# Side-chain changes in a nanobody modelled against an HTH cro/C1-type protein

An arginine, first of an adjacent pair near the end of a helix, offers both a charged tip and a long stem for packing at this site. The target is an HTH cro/C1-type domain-containing protein from Streptomycetaceae, possibly a single domain of it, and the binder is a nanobody (VHH).

Target sequence: MDDLSQLLQQTMRRRHLTPQAVADKTGIRTPRIRAFAEDGAEGPIRPTEEELSELAGALALPLQAVKAAARPKVTATAP

Starting nanobody: QVQLQESGGGLVQPGGSLRLSCAASGRTDNIFLMSWFRQAPGKEREFVAVALSGSGRTFYADSVQGRFTVSRDDAKNTVYLQMNSLKPEDTAVYYCAIIIFYDGDSADTYWGQGTQVTVSS

Predicted complex (target, then binder):
């Protein structure tokens, strides 16, 4: 499980937010939110820079921490 | 109301080490993120490291990965930054920041006043 999925899941758990609630706050579709939380940056879809900014704002997280969690690792993620 | 106090900054030679501390006091229940940022003269404040509550998960900026270690002592509401292999480029004012989540979907972010770290021969 990569860093982004860990950050999203722990934050959503701590704040008692469902993927739908995050979708409502960000304008990002619920299936995409679910994919980011479950698969992180390694999944079939990658969050865009705008989506990372929306997530940071909606979850009250520092944007640069969210970006750091989403950055590819040399050995863990490709594209 | 939360107050943050950083300490541990100073002057150190390249290759040296420093350990920063940031103690939170006041209403400190529900601290979720404890993090470090830094700002060099003439530059924007940049992220350094963050520690999440509970699991001990940590995330680092690429520029410090492998050299800095963030940790926290939840019993003392204190976050630490162990800085090793320091470089002149690490010279900055280091700030701690914490995020507290409250019931009812609200959150507050608190910043410390900063502690100077200077890496120079």
């Amino acid at each position: 499980m990569d860093d982004l999925s860990q950050l999203l899941q722990q934050t959503m758990r701590r704040r008692h937010l469902t993927p739908q609630a995050v979708a409502d706050k960000t304008g990002i579709r619920t299936p995409r939110i679910r994919a980011f939380a479950e698969d992180g940056a390694e999944g079939p879809i990658r969050p865009t820079e705008e989506e990372l900014s929306e997530l940071a704002g909606a979850l009250a997280l520092p944007l640069q921490a969210v970006k750091a969690a989403a950055r590819p690792k040399v050995t863990a993620t490709a594209p | 109301q939360v107050q943050l106090q950083e300490s541990g900054g100073g002057l150190v030679q390249p290759g040296g080490s420093l350990r920063l501390s940031c103690a939170a006091s006041g209403r400190t229940d529900n601290i979720f993120l404890m993090s470090w940022f830094r700002q060099a003269p003439g530059k924007e404040r940049e992220f350094v490291a963050v520690a999440l509550s509970g699991s001990g998960r940590t995330f680092y900026a690429d520029s410090v990965q492998g050299r800095f270690t963030v940790s926290r002592d939840d019993a003392k509401n204190t976050v630490y930054l162990q800085m090793n292999s320091l470089k002149p480029e690490d010279t900055a004012v280091y700030y701690c920041a914490i995020i507290i989540f409250y019931d009812g979907d609200s959150a507050d972010t608190y910043w410390g006043q900063g502690t100077q770290v200077t890496v120079s021969s």

Numbering is sequential along each chain and follows no antibody scheme. Every structure and binding outcome here comes from computation, not measurement.

In the starting model, that arginine, target R14, meets N30 and F32 of the nanobody's CDR1 loop and F101 of CDR3. CDR2 lies along the target's first helix, while framework residues F37, F47 and D62 reach target residues between P62 and R71. Each mutant is compared with the parent, the best design so far, and its changes are kept only if it replaces that parent. All changes are in the binder.

## 1. R57S + S106R

In CDR2, R57 packs against target Q6; in CDR3, S106 only grazes target R15. With these changes, predicted binding goes up, and the mutant becomes the parent.

S57 hydrogen-bonds to target Q6 and Q10, while binder S55 gives up its bond to Q10. R106 remains marginal. A small hydroxyl may suit these glutamines, although neither change is tested alone.

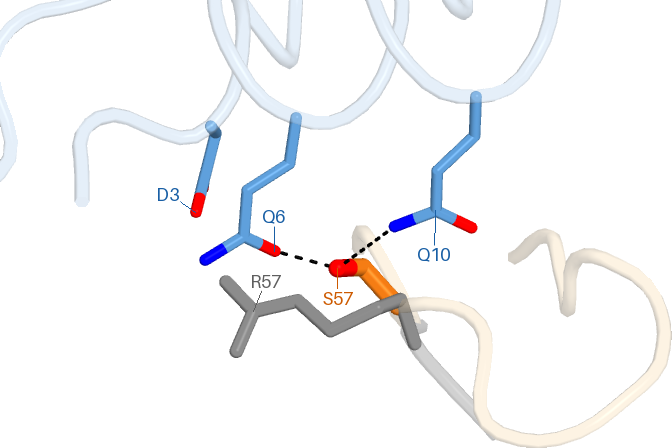
R57S beside target D3, Q6 and Q10, with the old side chain gray, the new one orange and target residues blue. Dashes in these pictures mark polar contacts in a single prediction; the text follows the consensus of the predictions, so the two can differ.

## 2. S57R + D105G + R106Y + T109E

S57 bonds to target Q6 and Q10. In CDR3, D105 has a salt bridge with target K25 and a backbone hydrogen bond to R15, R106 brushes R15, and T109 has no steady contact. Taken together, the changes appear to disfavor predicted binding strongly.

No reliable complex emerges. Removing the serine hydroxyl and the aspartate charge could contribute, but the cause cannot be located.

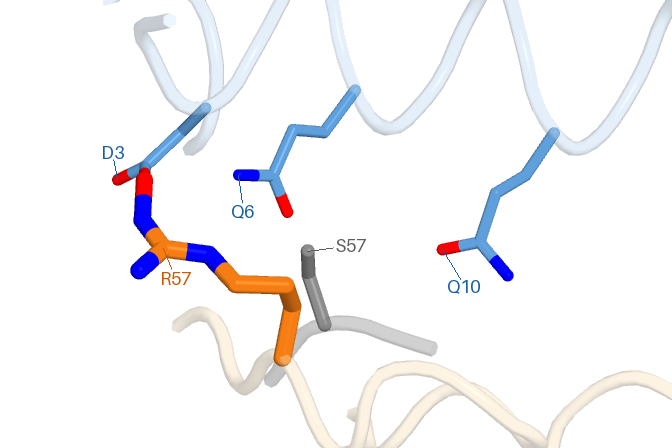
S57R near target D3, Q6 and Q10.

## 3. N30Q + I31L + S57I + F59L

In CDR1, N30 bonds to and packs against target R14, which I31 only skims. S57 bonds to target Q6 and Q10, and CDR2 residue F59 rests on D3, L7 and A69. Put simply, this mutant is predicted to stick about as tightly as the parent, which is retained.

Q30 keeps only a backbone bond to R14, L31 stays peripheral, I57 packs against Q6, and L59 loses L7. Binder L33 gains contact with target L61, so new packing may offset the losses. The serine's bonds seem dispensable in this combination.

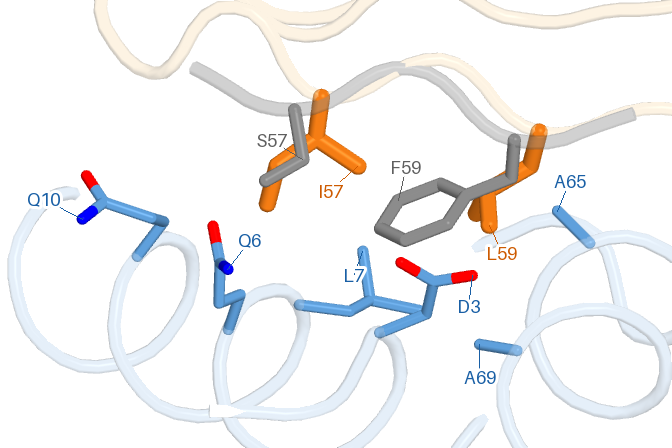
F59L and S57I with target Q6, L7, Q10 and A69.

## 4. I99T + D103G + G104A + A107Q

Within CDR3, I99 packs against target P62, D103 and G104 lack steady contacts, and A107 grazes target A60. Against the parent, the computed outcome is strongly positive for binding, and all four changes carry forward.

T99 lets go of P62, but the backbones of G103 and A104 now hydrogen-bond to target R15. A104 also packs against L17, and Q107 bonds to R15 while resting on A60. Elsewhere, binder L33 gains target L61, and T58 and F59 reach D2. The loop probably fits better around R15, though no single change can take the credit.

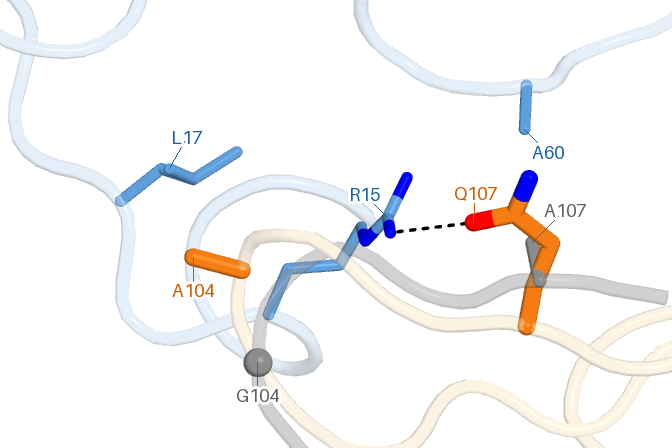
G104A and A107Q with target R15, L17 and A60.

## 5. L52F + S55G

In CDR2, L52 lies against target L7 and Q10, while S55 has no steady partner. The model suggests that these changes leave affinity about where it was, and the parent stands.

F52 covers the same residues, and G55 remains unengaged. This surface apparently accepts either leucine or an aromatic ring.

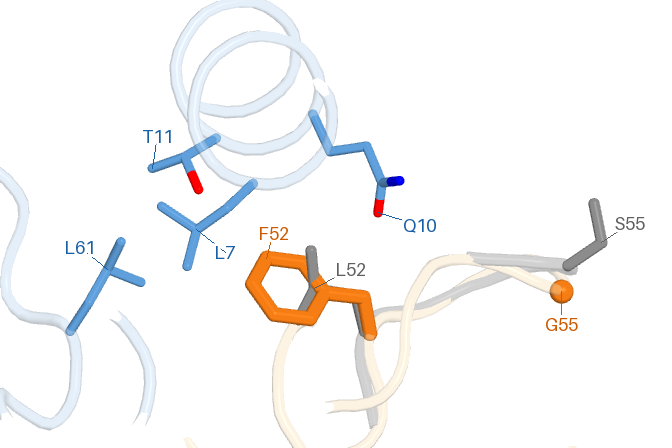
L52F and S55G near target L7, Q10, T11 and L61.

## 6. F32M + L33F + S57K + F101L

F32 covers target Q10, T11 and R14, L33 touches L61, S57 bonds to Q10, and F101 spans R14, R15, A60 and L61. In this variant, predicted recognition of the target is far poorer.

The model finds no dependable placement. Losing both flat rings beside the arginine stems is a plausible cause, as is crowding at position 33.

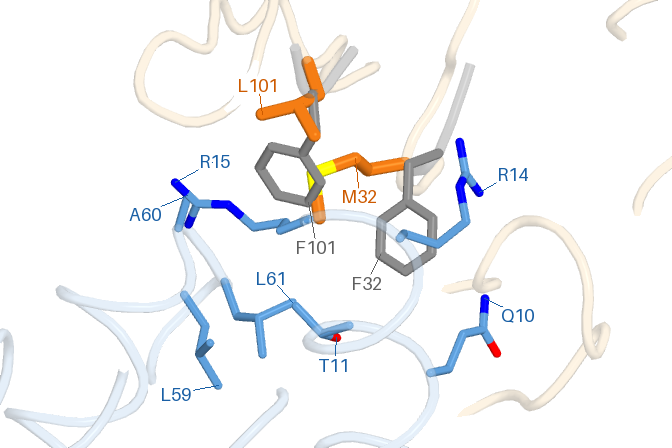
F101L and F32M with target T11, R14, R15 and L61.

## 7. I31D + F32L

I31 has no steady contact, whereas F32 lies across target Q10, T11 and R14. With these changes, predicted binding falls sharply.

D31 gains a salt bridge with R14, but L32 makes no lasting contact. Binder L33 also loses target L61, and F101 loses A60. The new charge pair apparently cannot replace the packing around the phenylalanine.

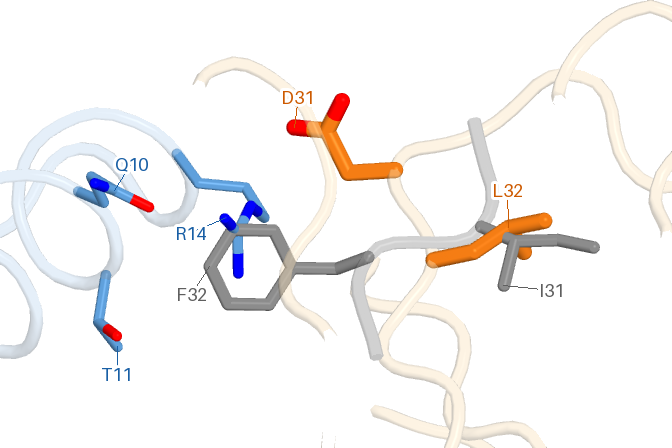
F32L and I31D beside target Q10, T11 and R14.

## 8. A104G + R106S

A104 bonds through its backbone to target R15 and packs against L17; R106 only brushes R15. Taken as a pair, these reversions appear to disfavor binding in the model.

G104 keeps a bond to R15 but loses the backbone-to-backbone link and the L17 contact, and S106 is unengaged. Binder G103 and Q107 release R15, although D105 gains a salt bridge to it. The alanine methyl may steady the loop, but a role for R106 cannot be excluded.

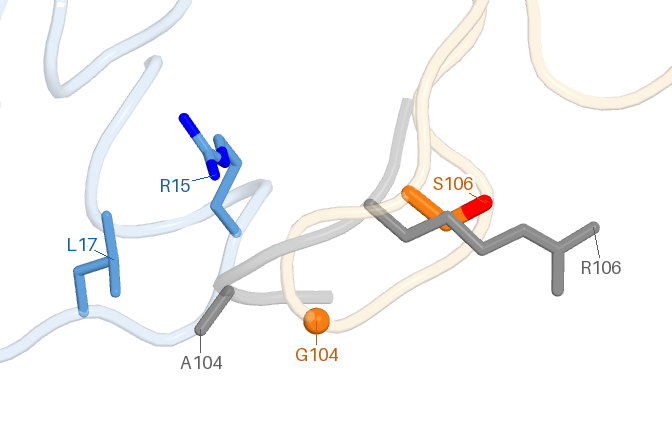
A104G and R106S near target R15 and L17.

## 9. F32L + L33F + T58L + F59M

F32 covers target Q10, T11 and R14, and L33 meets L61. In CDR2, the T58 backbone bonds to target D2, while F59 rests on D2, D3, L7 and A69. Put simply, the mutant is expected to stick far less tightly.

No credible binding arrangement is found. F32L and L33F each appear in an earlier weakened mutant, making the CDR1 changes reasonable suspects.

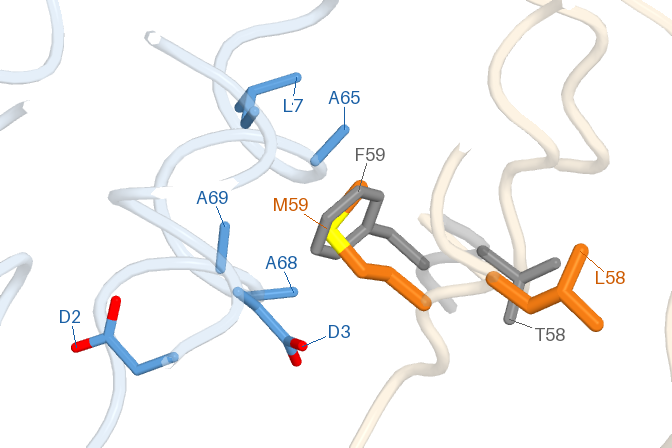
F59M and T58L near target D2, D3, L7 and A69.

## 10. F32W + L52F + T58I + D105E

F32 packs against target Q10, T11 and R14, and L52 against L7 and Q10. T58 bonds to D2, and D105 pairs with K25. Relative to the parent, the computed outcome is strongly negative for binding.

W32 and F52 both leave Q10 and reach target L61, while I58 keeps the backbone bond. E105 loses the salt bridge despite retaining the charge, and binder G103 releases R15. Since L52F is tolerated in mutant 5, the bulky tryptophan or longer acid may be disturbing the fit.

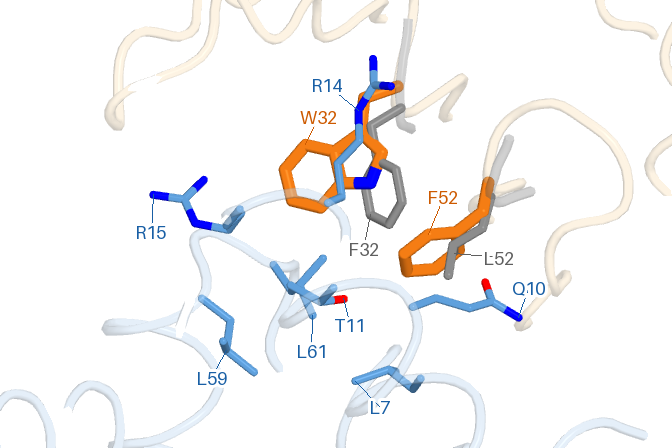
F32W and L52F with target L7, Q10, R14 and L61.

## 11. L52N + S57V + T58V + F59V

In CDR2, L52 covers target L7 and Q10, S57 bonds to Q10, T58 bonds to D2, and F59 spans D2, D3, L7 and A69. The model suggests that affinity ends up much lower than before.

N52 only skims Q10, V57 packs against D3 and Q6, V58 loses the D2 bond, and V59 touches just A68 and A69. Neither 52 nor 59 now covers target L7, which probably needs larger nonpolar partners.

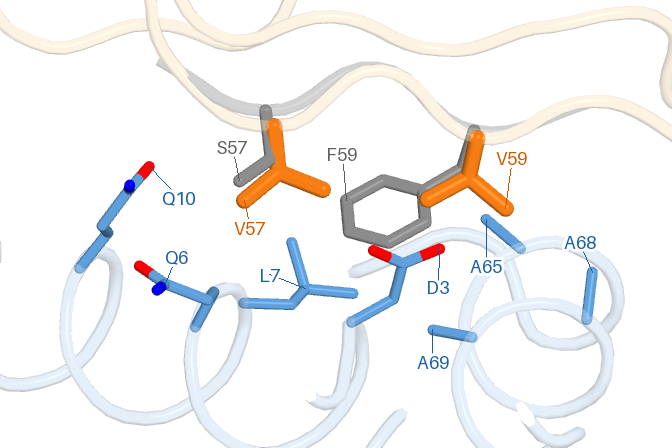
F59V and S57V with target D3, Q6, L7, A68 and A69.

## 12. F101S + D105Y

F101 lies across target R14, R15, A60 and L61, and D105 forms the salt bridge with K25. In this variant, modelled recognition is much poorer.

S101 merely grazes R15, and Y105 hardly reaches K25. CDR2 also loses contacts with target D2 and Q10. Serine is probably too small to fill the ring's place, though the lost charge pair may add to the drop.

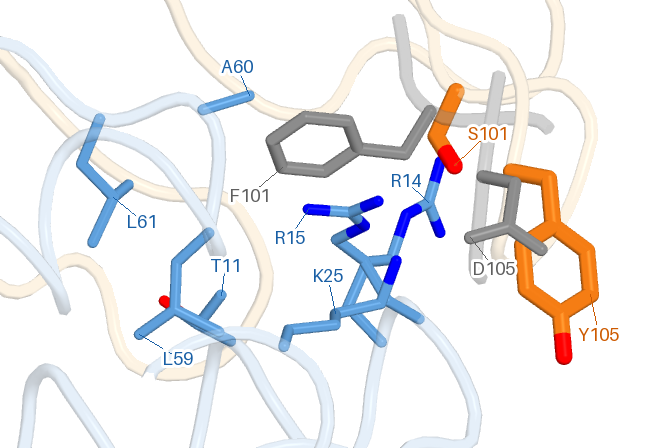
F101S and D105Y near target R14, R15, K25, A60 and L61.

## 13. L52F + T109Q

L52 packs against target L7 and Q10, while T109 has no steady partner. With these changes, predicted binding stays roughly put, and the parent is kept.

F52 preserves the packing and Q109 remains unengaged, supporting the view that phenylalanine can stand in for leucine here.

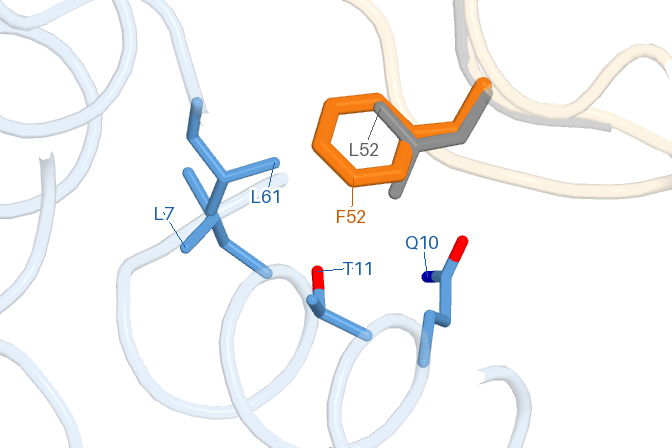
L52F beside target L7, Q10, T11 and L61.

## 14. S57R + A104D + D105G + Q107A

S57 bonds to target Q10 and D105 pairs with K25. A104 and Q107 bond to R15 while touching L17 and A60, respectively. Taken together, the changes appear to disfavor modelled binding heavily.

The nanobody shifts on the target. R57 gains a salt bridge with D3, but D104 is unengaged, G105 trades K25 for a backbone bond to R15, and A107 only packs against R15. Binder L33 and L52 lose their packing. Disruption of the CDR3 bonding network may explain the displacement.

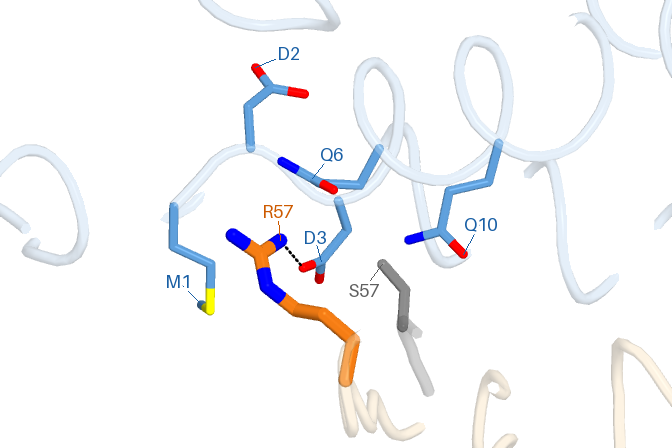
S57R near target D2, D3, Q6 and Q10.

## 15. V50I + S53E + F59Y + D105N

In CDR2, V50 grazes target A65, S53 has no steady contact, and F59 covers D2, D3, L7 and A69. D105 pairs with K25. Put simply, this mutant is predicted to stick much as before, and it is not carried forward.

I50 reaches target P62, E53 forms a salt bridge with R14, and Y59 bonds to the backbone of D3 and L7. N105 holds K25 by a hydrogen bond, while binder T58 releases D2. Gains and losses may cancel, and the charge at 105 seems dispensable in this setting.

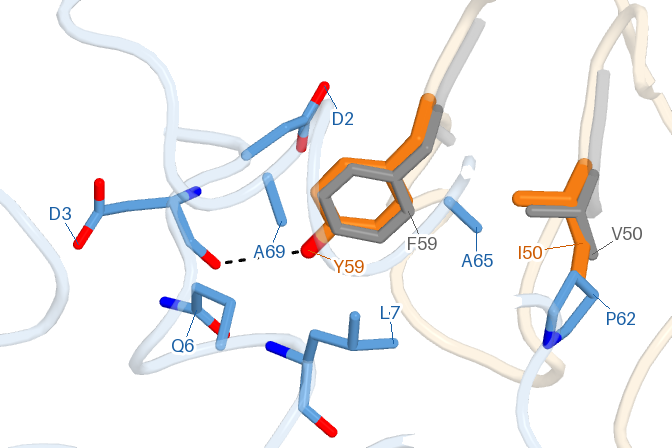
F59Y and V50I with target D3, L7, P62 and A65.

## 16. L52M + Q107M

L52 rests on target L7 and Q10; Q107 bonds to R15 and touches A60. Compared with the parent, the computed outcome is sharply negative for binding.

M52 extends to Q6 and M107 packs against A60 and L61, but the R15 bond disappears. Binder L33, S57 and T58 also lose contacts. Extra nonpolar contact seems a poor substitute for the glutamine amide, although L52M may share responsibility.

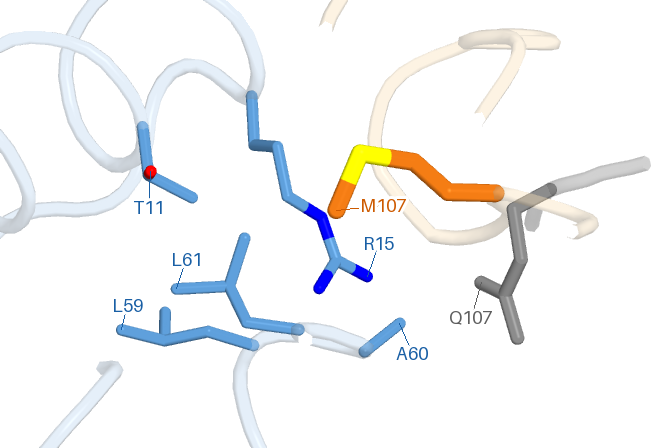
Q107M with target R15, A60 and L61.

## 17. N30D + I31W + L33N + R106L

The N30 backbone bonds to target R14, I31 is unengaged, L33 packs against L61, and R106 brushes R15. The model suggests that these changes leave affinity far lower.

No trustworthy complex is obtained. A polar asparagine beside target L61 may be unfavorable, but the effects cannot be separated.

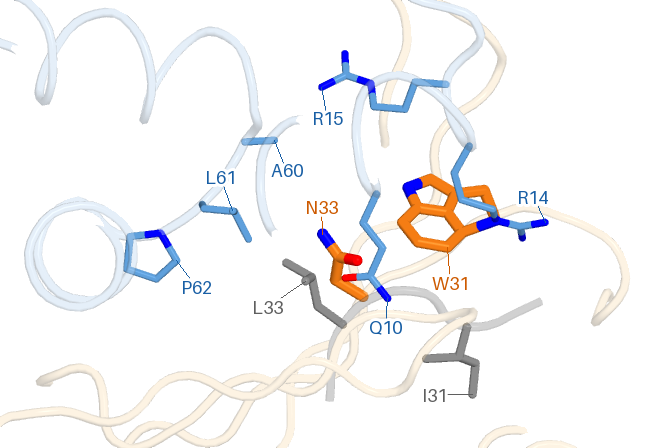
L33N and I31W near target R14, R15 and L61.

## The best design and the target's preferences

The best design is mutant 4, carrying R57S + I99T + D103G + G104A + S106R + A107Q. It is predicted to bind far better than the start, with moderate confidence in the modelled interface.

Final nanobody: QVQLQESGGGLVQPGGSLRLSCAASGRTDNIFLMSWFRQAPGKEREFVAVALSGSGSTFYADSVQGRFTVSRDDAKNTVYLQMNSLKPEDTAVYYCAITIFYGADRQDTYWGQGTQVTVSS

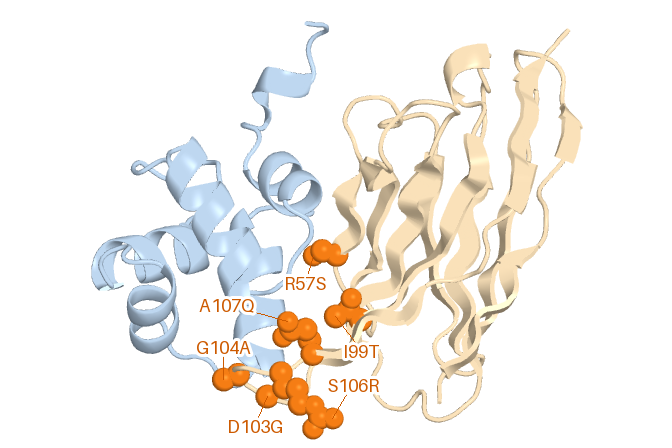
The final complex, with the target pale blue, the binder pale orange and side chains that differ from the start as orange spheres.

The predictions favor phenylalanines at binder positions 32 and 101, against the target's T11, R14 and R15 region, and leucine at 33 against L61. In CDR3 they favor G103, A104 and Q107 hydrogen-bonding around target R15, with aspartate or asparagine at 105 facing K25. Over the first helix, they accept leucine or phenylalanine at 52, serine or isoleucine at 57, and phenylalanine, tyrosine or leucine at 59. Framework F37, F47 and D62 complete the interface but are never varied.

Because changes come in groups, these preferences are inferences. The predictions argue against resizing the side chains at 32 and 101, uncovering target L7, giving up hydrogen bonds to R15, or trading established packing for a new salt bridge.